Engineer: The target is peptide O-xylosyltransferase from Sphingomonas, possibly a single domain of it: MFSARVRDRSSKDWHVIGYLIQAHANPAQLLRLVEALHSPVARTWIHIDRKAPLTPFETAIGPLATFIDDRVDVHWGGWSQVQATLNLMRRALRDEPGLTHLALLSGADYPLSSSETLLAYLQASGQEHVDTAPFPSTELKKPWSRISKRFVEGGERGGSGKARAIRMLNRVLRLLPDRAVHRRLKGLTLHTGGSWWVISADAGRAILDFVDSGHPSLALFRSARCPDEMFFQTLLSSGLTQRPIGCALTWADWSRRSASPEVLNETHLALFADPNFHLDGIHGTGPCFFVRKMPVDDGTLAAQLRKLWRKPNMTAT

The starting design is a 63-residue minibinder: MSDEDDNTDEEDQELADVFVEAEATMSYAEYREFGREANEAARRGDRTFAYRFGDKTFRLRLR

Co-folded model of the target and the binder:
């Protein structure tokens, strides 16, 4: 007989998956995502880009998720995207010390399975599910200059005077001699890969400890181009985790080879309905748990995807 | 370890602020000349660059 037990042994939520969502638009689709992720085994934290008003998202989502206060003005291709993820990780791990996994999503993602199905898969795999490859890579078009040159974010879009000024500055910075990357790495081996991952909470804690240590490489990543494709991939490949690296779990349509994946539509449904649909990567094959990029619509595609939910083949390699 | 290669986010933001001020102060043609001279300073490997424009001096710590 256990006399010191304080926990209610019935019906309580036991959150072991932390969904970390970066969003900036489309509160209706974000609600559809949050509803699809909802489960006794999962909790959701949301970062809304500082450029967007918070209230429409809070009104739409209500108590279904936690909105974090540490909001970042996010710029594509810059450290601000990584910082927003770090802010999400820190809040989630503080709020729920019992998390076992962290899943990084955008507001335009959608699941192909329940959170319970994902949890069963993650428990069986024992892997960090992140796309990684050695950096630099000519084949992947990820040049050394992404880290050897200083880069200031904020020039990626727009005709504002500030954006133009930043683009001019970046032209000047590219002409400076390469910085001493190797000395600051202190044994890290640079890697690159897709931005959306599912990792152990222990790996997440190790990443935050790395950031808090003030490691010399942080100055490199803070002024790198596209550090979201490099920072986590490097750390996870450099001994911060004892878990093997496995196949990423997120699919996107890159068939047009542009800077952004194609917006999903009804023509993708046949692919997702195929029982043989799976992801291939350097680290093997695996089931697809998330798809992106969801359209701005009336919810029709999300409803169609929800009807396709089935138990995926859980055989991992 | 060479500290002259260590730029912080604050230092990079300071550089951006100088370019923002120059862009707001100068005509398009004058701003392009400012940028061209800053490019030349960077090509020489200069650690600093100072550019006079009227009564103002725009100062950059490049390295």
């Amino acid at each position: 007989m256990f006399s010191a037990r304080v926990r209610d042994r019935s019906s309580k939520d036991w959150h072991v998956i932390g969904y970390l969502i970066q969003a900036h638009a489309n509160p209706a689709q974000l609600l559809r995502l949050v509803e699809a992720l909802h489960s006794p085994v999962a909790r959701t934290w949301i970062h809304i880009d500082r450029k967007a008003p918070l209230t429409p998202f809070e009104t739409a989502i209500g108590p279904l998720a936690t909105f974090i206060d540490d909001r970042v003005d996010v710029h594509w291709g810059g450290w601000s995207q990584v910082q927003a993820t770090l802010n999400l990780m820190r809040r989630a791990l503080r709020d729920e010390p019992g998390l076992t996994h962290l899943a990084l999503l955008s507001g335009a993602d959608y699941p192909l399975s329940s959170s319970e199905t994902l949890l069963a898969y993650l428990q069986a795999s024992g892997q960090e599910h992140v796309d990684t490859a050695p950096f630099p890579s000519t084949e992947l078009k990820k040049p050394w200059s992404r880290i050897s040159k200083r880069f200031v974010e904020g020039g990626e879009r727009g005709g504002s005077g500030k954006a133009r000024a930043i683009r001019m500055l970046n032209r000047v910075l590219r002409l400076l001699p390469d910085r001493a990357v190797h000395r600051r790495l202190k044994g890290l081996t640079l890697h690159t890969g897709g931005s959306w991952w599912v990792i152990s909470a222990d790996a997440g804690r190790a990443i935050l400890d790395f950031v808090d240590s003030g490691h010399p490489s942080l100055a490199l990543f803070r002024s790198a181009r596209c550090p979201d494709e490099m920072f986590f991939q490097t750390l996870l490949s450099s001994g911060l985790t004892q878990r093997p690296i496995g196949c990423a779990l997120t699919w996107a349509d890159w068939s047009r080879r542009s800077a952004s994946p194609e917006v999903l539509n009804e023509t993708h449904l046949a692919l997702f309905a195929d029982p043989n649909f799976h992801l291939d990567g350097i680290h093997g094959t695996g089931p697809c748990f998330f798809v992106r990029k969801m359209p701005v619509d009336d919810g029709t595609l999300a409803a169609q995807l929800r009807k396709l939910w089935r138990k995926p083949n859980m055989t991992a390699t | 370890m060479s500290d002259e290669d260590d730029n912080t986010d604050e230092e990079d933001q300071e550089l951006a602020d100088v370019f923002v001020e120059a862009e707001a102060t100068m005509s398009y043609a004058e701003y392009r000349e400012f940028g061209r001279e800053a490019n030349e300073a960077a090509r020489r490997g200069d650690r600093t660059f100072a550019y006079r424009f009227g009564d103002k001096t725009f100062r950059l710590r490049l390295r």

What is the site like?

Analyst: It centres on a largely helical target stretch from Gly161 to Leu175, which includes the nonpolar Ala165, Met168, Leu169 and Val172. The site also takes in target Arg150, Arg179, Arg183, Arg184 and Arg222. All the structures and binding outcomes we discuss are computed, not measured.

Engineer: The first round is Tyr31→Phe, in binder helix 2. The starting design has no reliable pose, so the tyrosine's contacts are unknown. Does the variant lose affinity?

Analyst: No, it gains a great deal of predicted affinity and becomes the parent, the design that further substitutions build on. Phe31 rests against target Ala165 and Met168. That nonpolar patch probably suits a ring with no hydroxyl to bury.

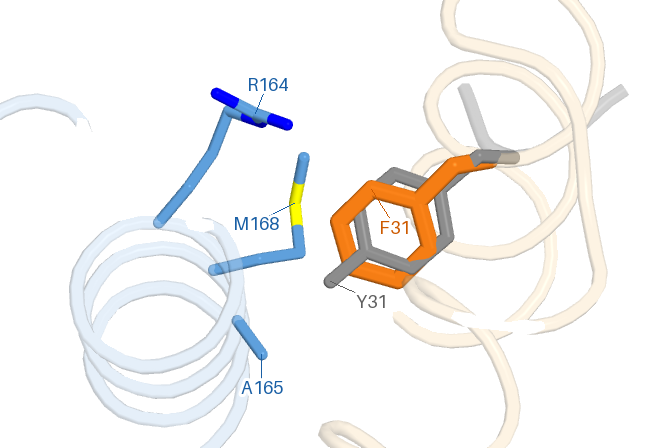
Binder Tyr31→Phe beside target Arg164, Ala165 and Met168, with the old side chain gray, the new one orange and target residues blue. These views use one predicted model apiece and draw its polar contacts as dashes; only those that persist from model to model count as bonds in the text.

Engineer: Asp9, in binder helix 1, forms a salt bridge with target Arg222. Should Asp9→Pro be considered a downgrade?

Analyst: No, it is a large predicted upgrade and is carried forward. Pro9 touches target Ala219 and Arg222. Binder Arg63 picks up target Leu176, while binder Asp12 leaves target Val152. Proline may stiffen the start of the helix while offering a compact packing surface.

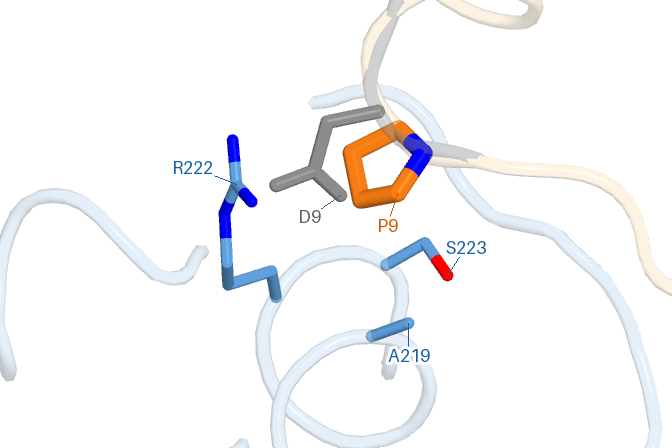
Binder Asp9→Pro with target Ala219, Arg222 and Ser223.

Engineer: Binder Val20, in helix 1, lies against target Lys162 and Ala165. Would ordering Val20→Lys give me a better binder?

Analyst: No, a far worse one is predicted, so the parent stays. The variant has no dependable pose. Plausibly, a long, positive side chain is unwelcome beside target Lys162.

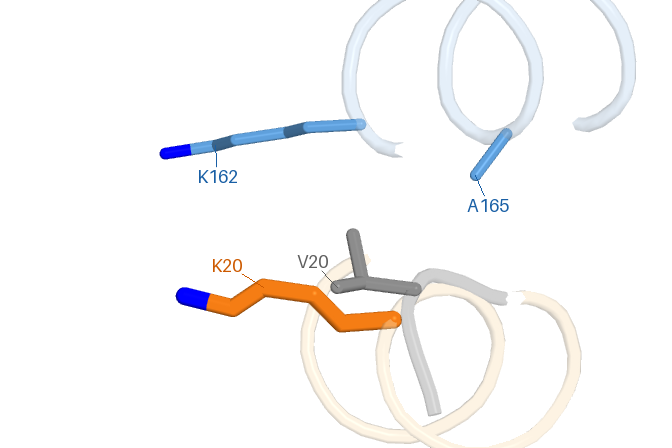
Binder Val20→Lys laid onto the parent's pose, with target Lys162 and Ala165.

Engineer: Pro9→Glu replaces the binder proline that meets target Ala219 and Arg222. Does it outperform the parent?

Analyst: No, it is predicted to underperform badly, and Pro9 stays. Glu9 makes a salt bridge with target Arg222 but misses Ala219, and the contact shifts at binder Asp12 and Arg63 reverse. Both acids trail proline in this background, suggesting that its shape is worth more than the charge pair.

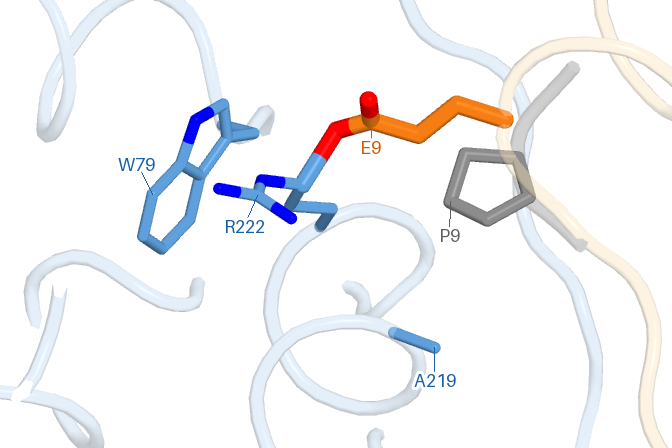
Binder Pro9→Glu with target Trp79, Ala219 and Arg222.

Engineer: Binder Asp12, in helix 1, has a salt bridge to target Arg150. Is Asp12→Ala predicted to bind more strongly?

Analyst: No, it is predicted to bind much more weakly and is dropped. Ala12 only grazes target Val152 and Leu169. Binder Asp6 also loses its bridge to target Arg184, and binder Arg63 leaves target Leu176. Alanine seems too short to engage target Arg150.

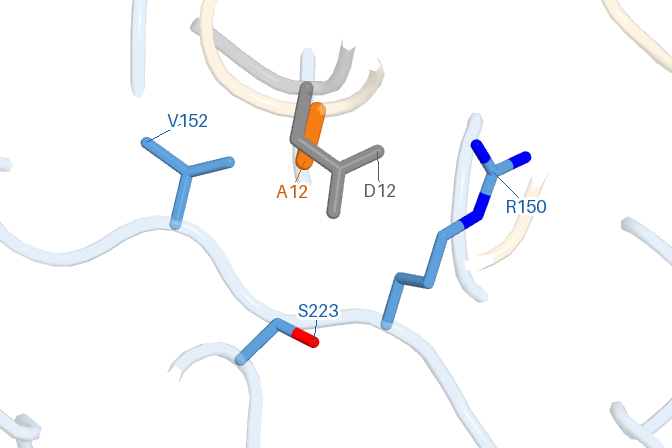
Binder Asp12→Ala with target Arg150, Val152 and Ser223.

Engineer: Binder Asn7, in the loop before helix 1, touches target Arg150, and binder Asn39, in helix 2, touches target Leu175. Does Asn7→Phe/Asn39→Met lose affinity?

Analyst: No, it gains predicted affinity, and both substitutions join the parent. Phe7 still meets target Arg150, while Met39 spans target Arg171, Val172 and Leu175. Binder Asp6 loses its packing against target Arg184. Flexible, nonpolar methionine probably suits that helical face, and a ring can lie along an arginine, but neither substitution can be credited alone.

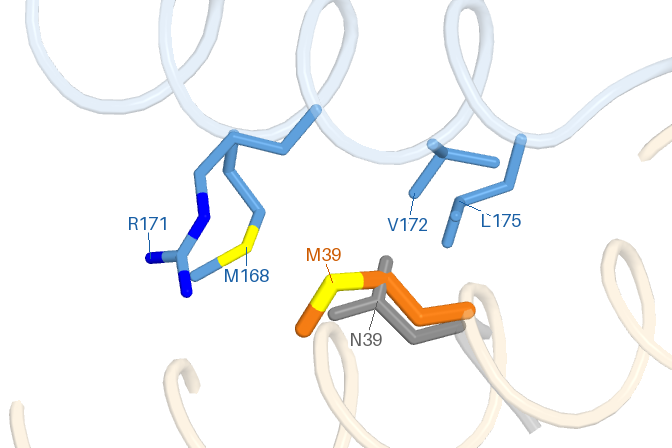
Binder Asn39→Met with target Met168, Arg171, Val172 and Leu175.

Engineer: Pro9→Asp/Asp12→Tyr changes the binder proline against target Ala219 and Arg222, and the aspartate paired with target Arg150. Should it count as a downgrade?

Analyst: No, it is a predicted upgrade and the new parent. Asp9 bridges to target Arg222. Tyr12 lies against target Arg150, Val152 and Ser223 and hydrogen-bonds to Arg179. Binder Asp3 gains a bridge to target Arg184, and binder Asp5 a backbone hydrogen bond to target Arg150, while binder Glu10, Leu62 and Arg63 lose contacts. Tyrosine's reach may offset giving up proline, although the two substitutions are not separated here.

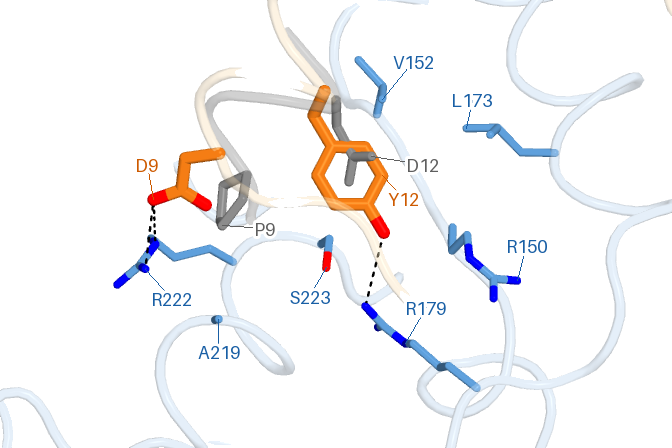
Binder Pro9→Asp/Asp12→Tyr with target Arg150, Val152, Arg179, Ala219, Arg222 and Ser223.

Engineer: In the binder loop, Asp5 bridges to target Arg183 and Arg184, touches Arg179, and makes backbone-mediated hydrogen bonds with Arg150 and Ala180. Binder Ala42, in helix 2, meets target Leu175. Would Asp5→Leu/Ala42→Tyr give me a better binder?

Analyst: No, it is expected to be far worse and is not kept. Leu5 retains only the backbone bond to target Arg150, while Tyr42 covers target Leu175 and Leu176. Binder Asp6 and Phe7 gain contacts, but binder Tyr12 loses its hydrogen bond. Removing an acid from an arginine cluster is a likely cost, though the bulk of Tyr42 may contribute.

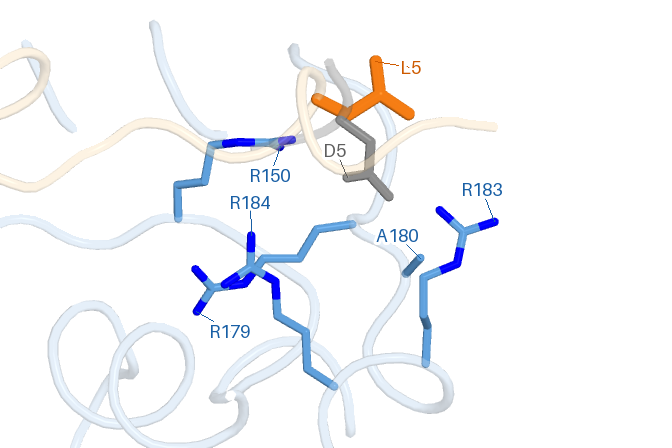
Binder Asp5→Leu with target Arg150, Arg179, Ala180, Arg183 and Arg184.

Engineer: Binder Glu23, in helix 1, touches target Gly161 and Ala165 and pairs with Arg164. Binder Met39 covers target Arg171, Val172 and Leu175. Does Glu23→Phe/Met39→Ala outperform the parent?

Analyst: No, its modelled binding falls far short, and the parent stands. No trustworthy pose emerges. Removing a salt bridge from one helix and nonpolar packing from the other could loosen both, but their shares are unknown.

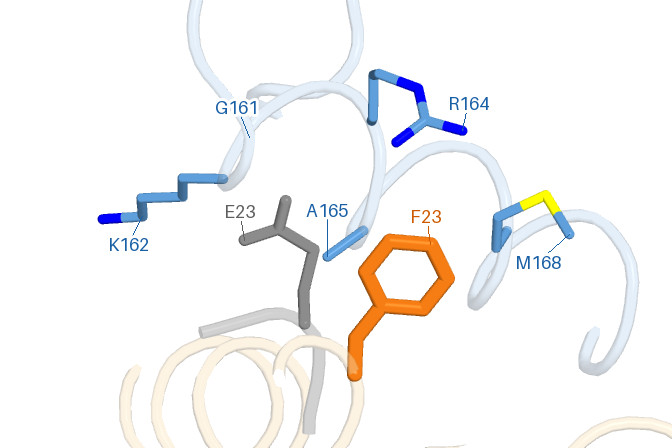
Binder Glu23→Phe with target Gly161, Lys162, Arg164, Ala165 and Met168.

Engineer: Binder Phe7 now touches target Arg150 and Leu176, and binder Val20 touches target Lys162. Is Phe7→Tyr/Val20→Asp predicted to bind more strongly?

Analyst: No, predicted binding is much weaker, so neither is kept. There is no reliable pose to inspect. Both variants with a charge at binder position 20 fare poorly, hinting that it needs a nonpolar side chain, although the added hydroxyl on Tyr7 could matter too.

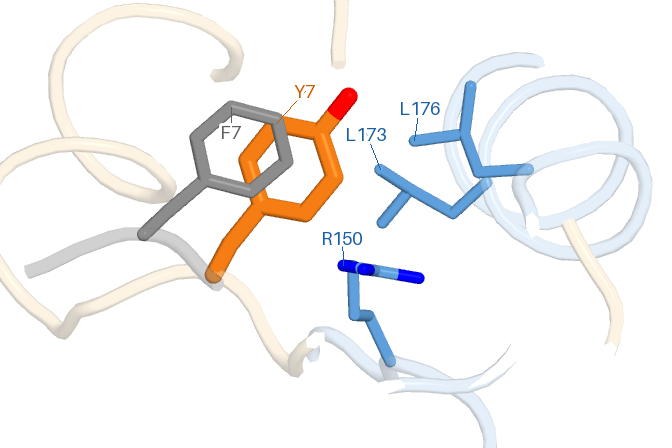
Binder Phe7→Tyr laid onto the parent's pose, with target Arg150, Leu173 and Leu176.

Engineer: Binder Asp6, in the loop, bridges to target Arg150 and Arg179. Binder Tyr12 touches target Arg150, Val152 and Ser223 and hydrogen-bonds to Arg179. Does Asp6→Tyr/Tyr12→Trp lose affinity?

Analyst: Yes, much predicted affinity is lost, and the parent is unchanged. Tyr6 meets target Arg179, Arg184 and Leu220 and bonds to the Ala180 backbone. Trp12 adds target Leu173 but lacks tyrosine's hydrogen bond. The Asp6 bridges vanish, as does one from binder Asp3 to target Arg183. The extra packing apparently cannot repay these polar losses.

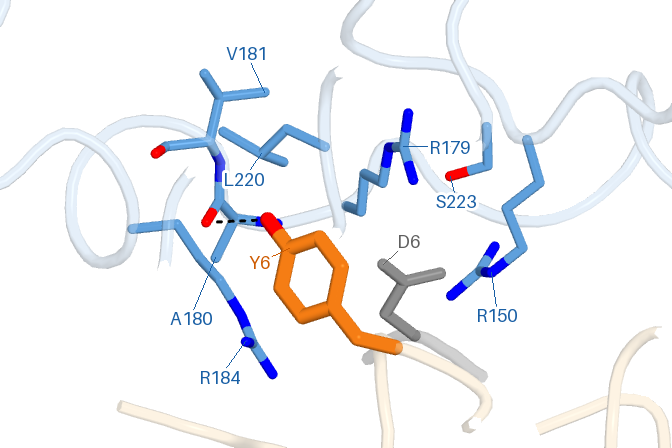
Binder Asp6→Tyr with target Arg150, Arg179, Ala180, Arg184 and Leu220.

Engineer: Binder Ala42 and Arg43, in helix 2, both rest on target Leu175. Is Ala42→Arg/Arg43→Thr a downgrade?

Analyst: Yes, a large predicted downgrade, and it is set aside. Without a credible pose, contacts cannot explain it. Arg42 might place a bulky charge against the leucine, and Thr43 might be too short to reach it.

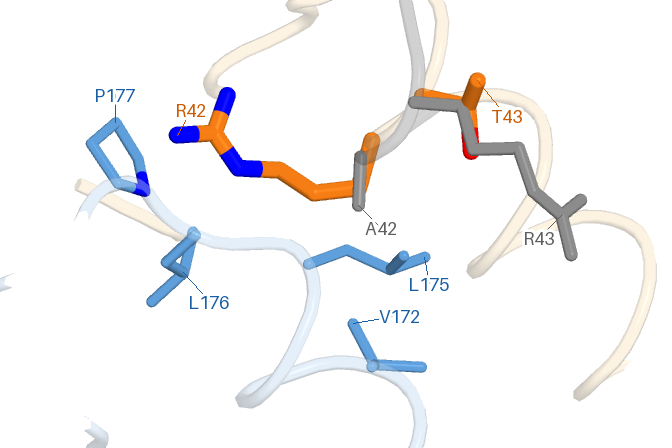
Binder Ala42→Arg/Arg43→Thr with target Val172, Leu175, Leu176 and Pro177.

Engineer: Binder Gly35, also in helix 2, just brushes target Met168 and Val172, and binder Ala42 sits on target Leu175. Would ordering Gly35→Met/Ala42→Leu give me a better binder?

Analyst: No, a worse one is predicted, so the parent remains. Met35 presses against target Met168 and Val172, and Leu42 against target Val172, Leu175 and Leu176. Binder Arg47 also reaches target Leu176. However, binder Met39 loses target Arg171 and Val172, and binder Asp5 loses its bridge to target Arg184. The larger side chains may crowd out Met39, which lies between them.

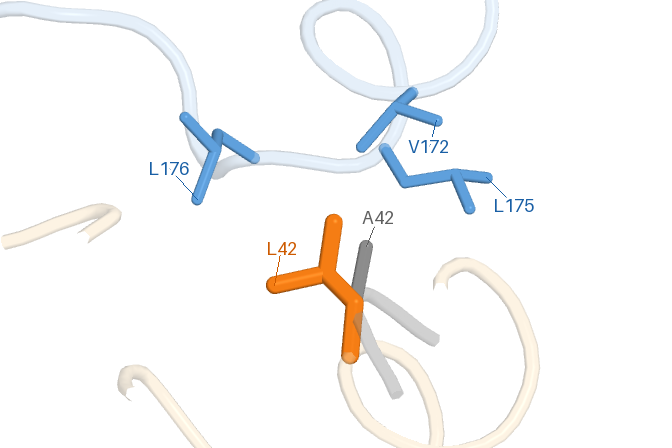
Binder Ala42→Leu with target Val172, Leu175 and Leu176.

Engineer: Phe31→Gly/Met39→Trp replaces the binder ring on target Ala165 and Met168, and the methionine on target Arg171, Val172 and Leu175. Does it outperform the parent?

Analyst: No, it is predicted to underperform by a wide margin and is dropped. Its pose is uncertain. Glycine removes the ring and may weaken the helix, while tryptophan may be too large; either could be responsible.

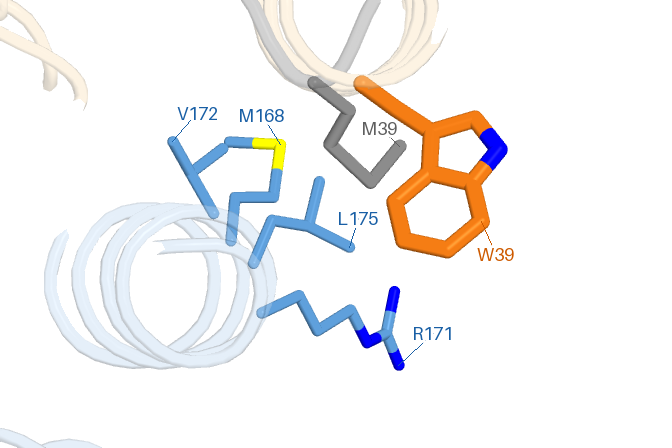
Binder Met39→Trp with target Met168, Arg171, Val172 and Leu175.

Engineer: Which design comes out best overall?

Analyst: The parent from round seven, which differs from the start by Asn7→Phe/Asp12→Tyr/Tyr31→Phe/Asn39→Met, with position 9 back at aspartate. It has a confidently modelled interface and far better predicted binding than the start: MSDEDDFTDEEYQELADVFVEAEATMSYAEFREFGREAMEAARRGDRTFAYRFGDKTFRLRLR

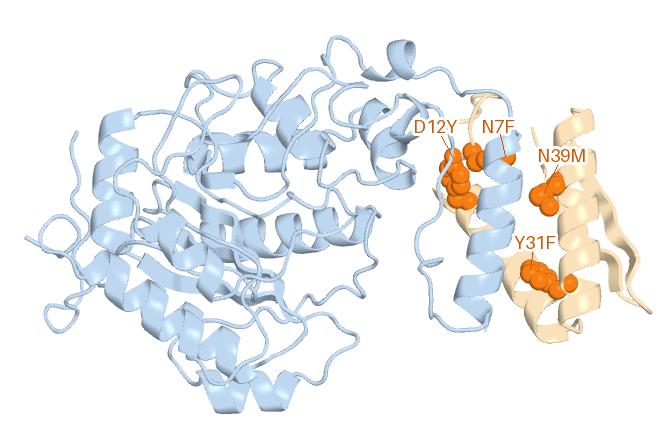
The final complex, with the target pale blue, the binder pale orange and side chains that differ from the start as orange spheres.

Engineer: What does this target want from a binder?

Analyst: The predictions favor nonpolar packing along the target helix and acids facing the arginine cluster. Binder Leu15, Phe19, Val20, Phe31, Met39 and Ala42 cover the stretch from target Lys162 to Leu175, with binder Glu23 pairing with target Arg164. Single substitutions support phenylalanine over tyrosine at binder position 31 and valine over lysine at 20.

Binder Asp3, Asp5 and Asp6 engage target Arg150, Arg179, Arg183 and Arg184, while binder Phe7 and Tyr12 bring rings against target Arg150. At binder position 9, proline is favored alongside Asp12, but it is untested alongside Tyr12.

The predictions disfavor charge at binder position 20 and alanine at 12. Less certainly, because those substitutions come in pairs, they also disfavor trading interface acids for hydrophobic residues, stripping Phe31, greatly resizing Met39 or enlarging Ala42.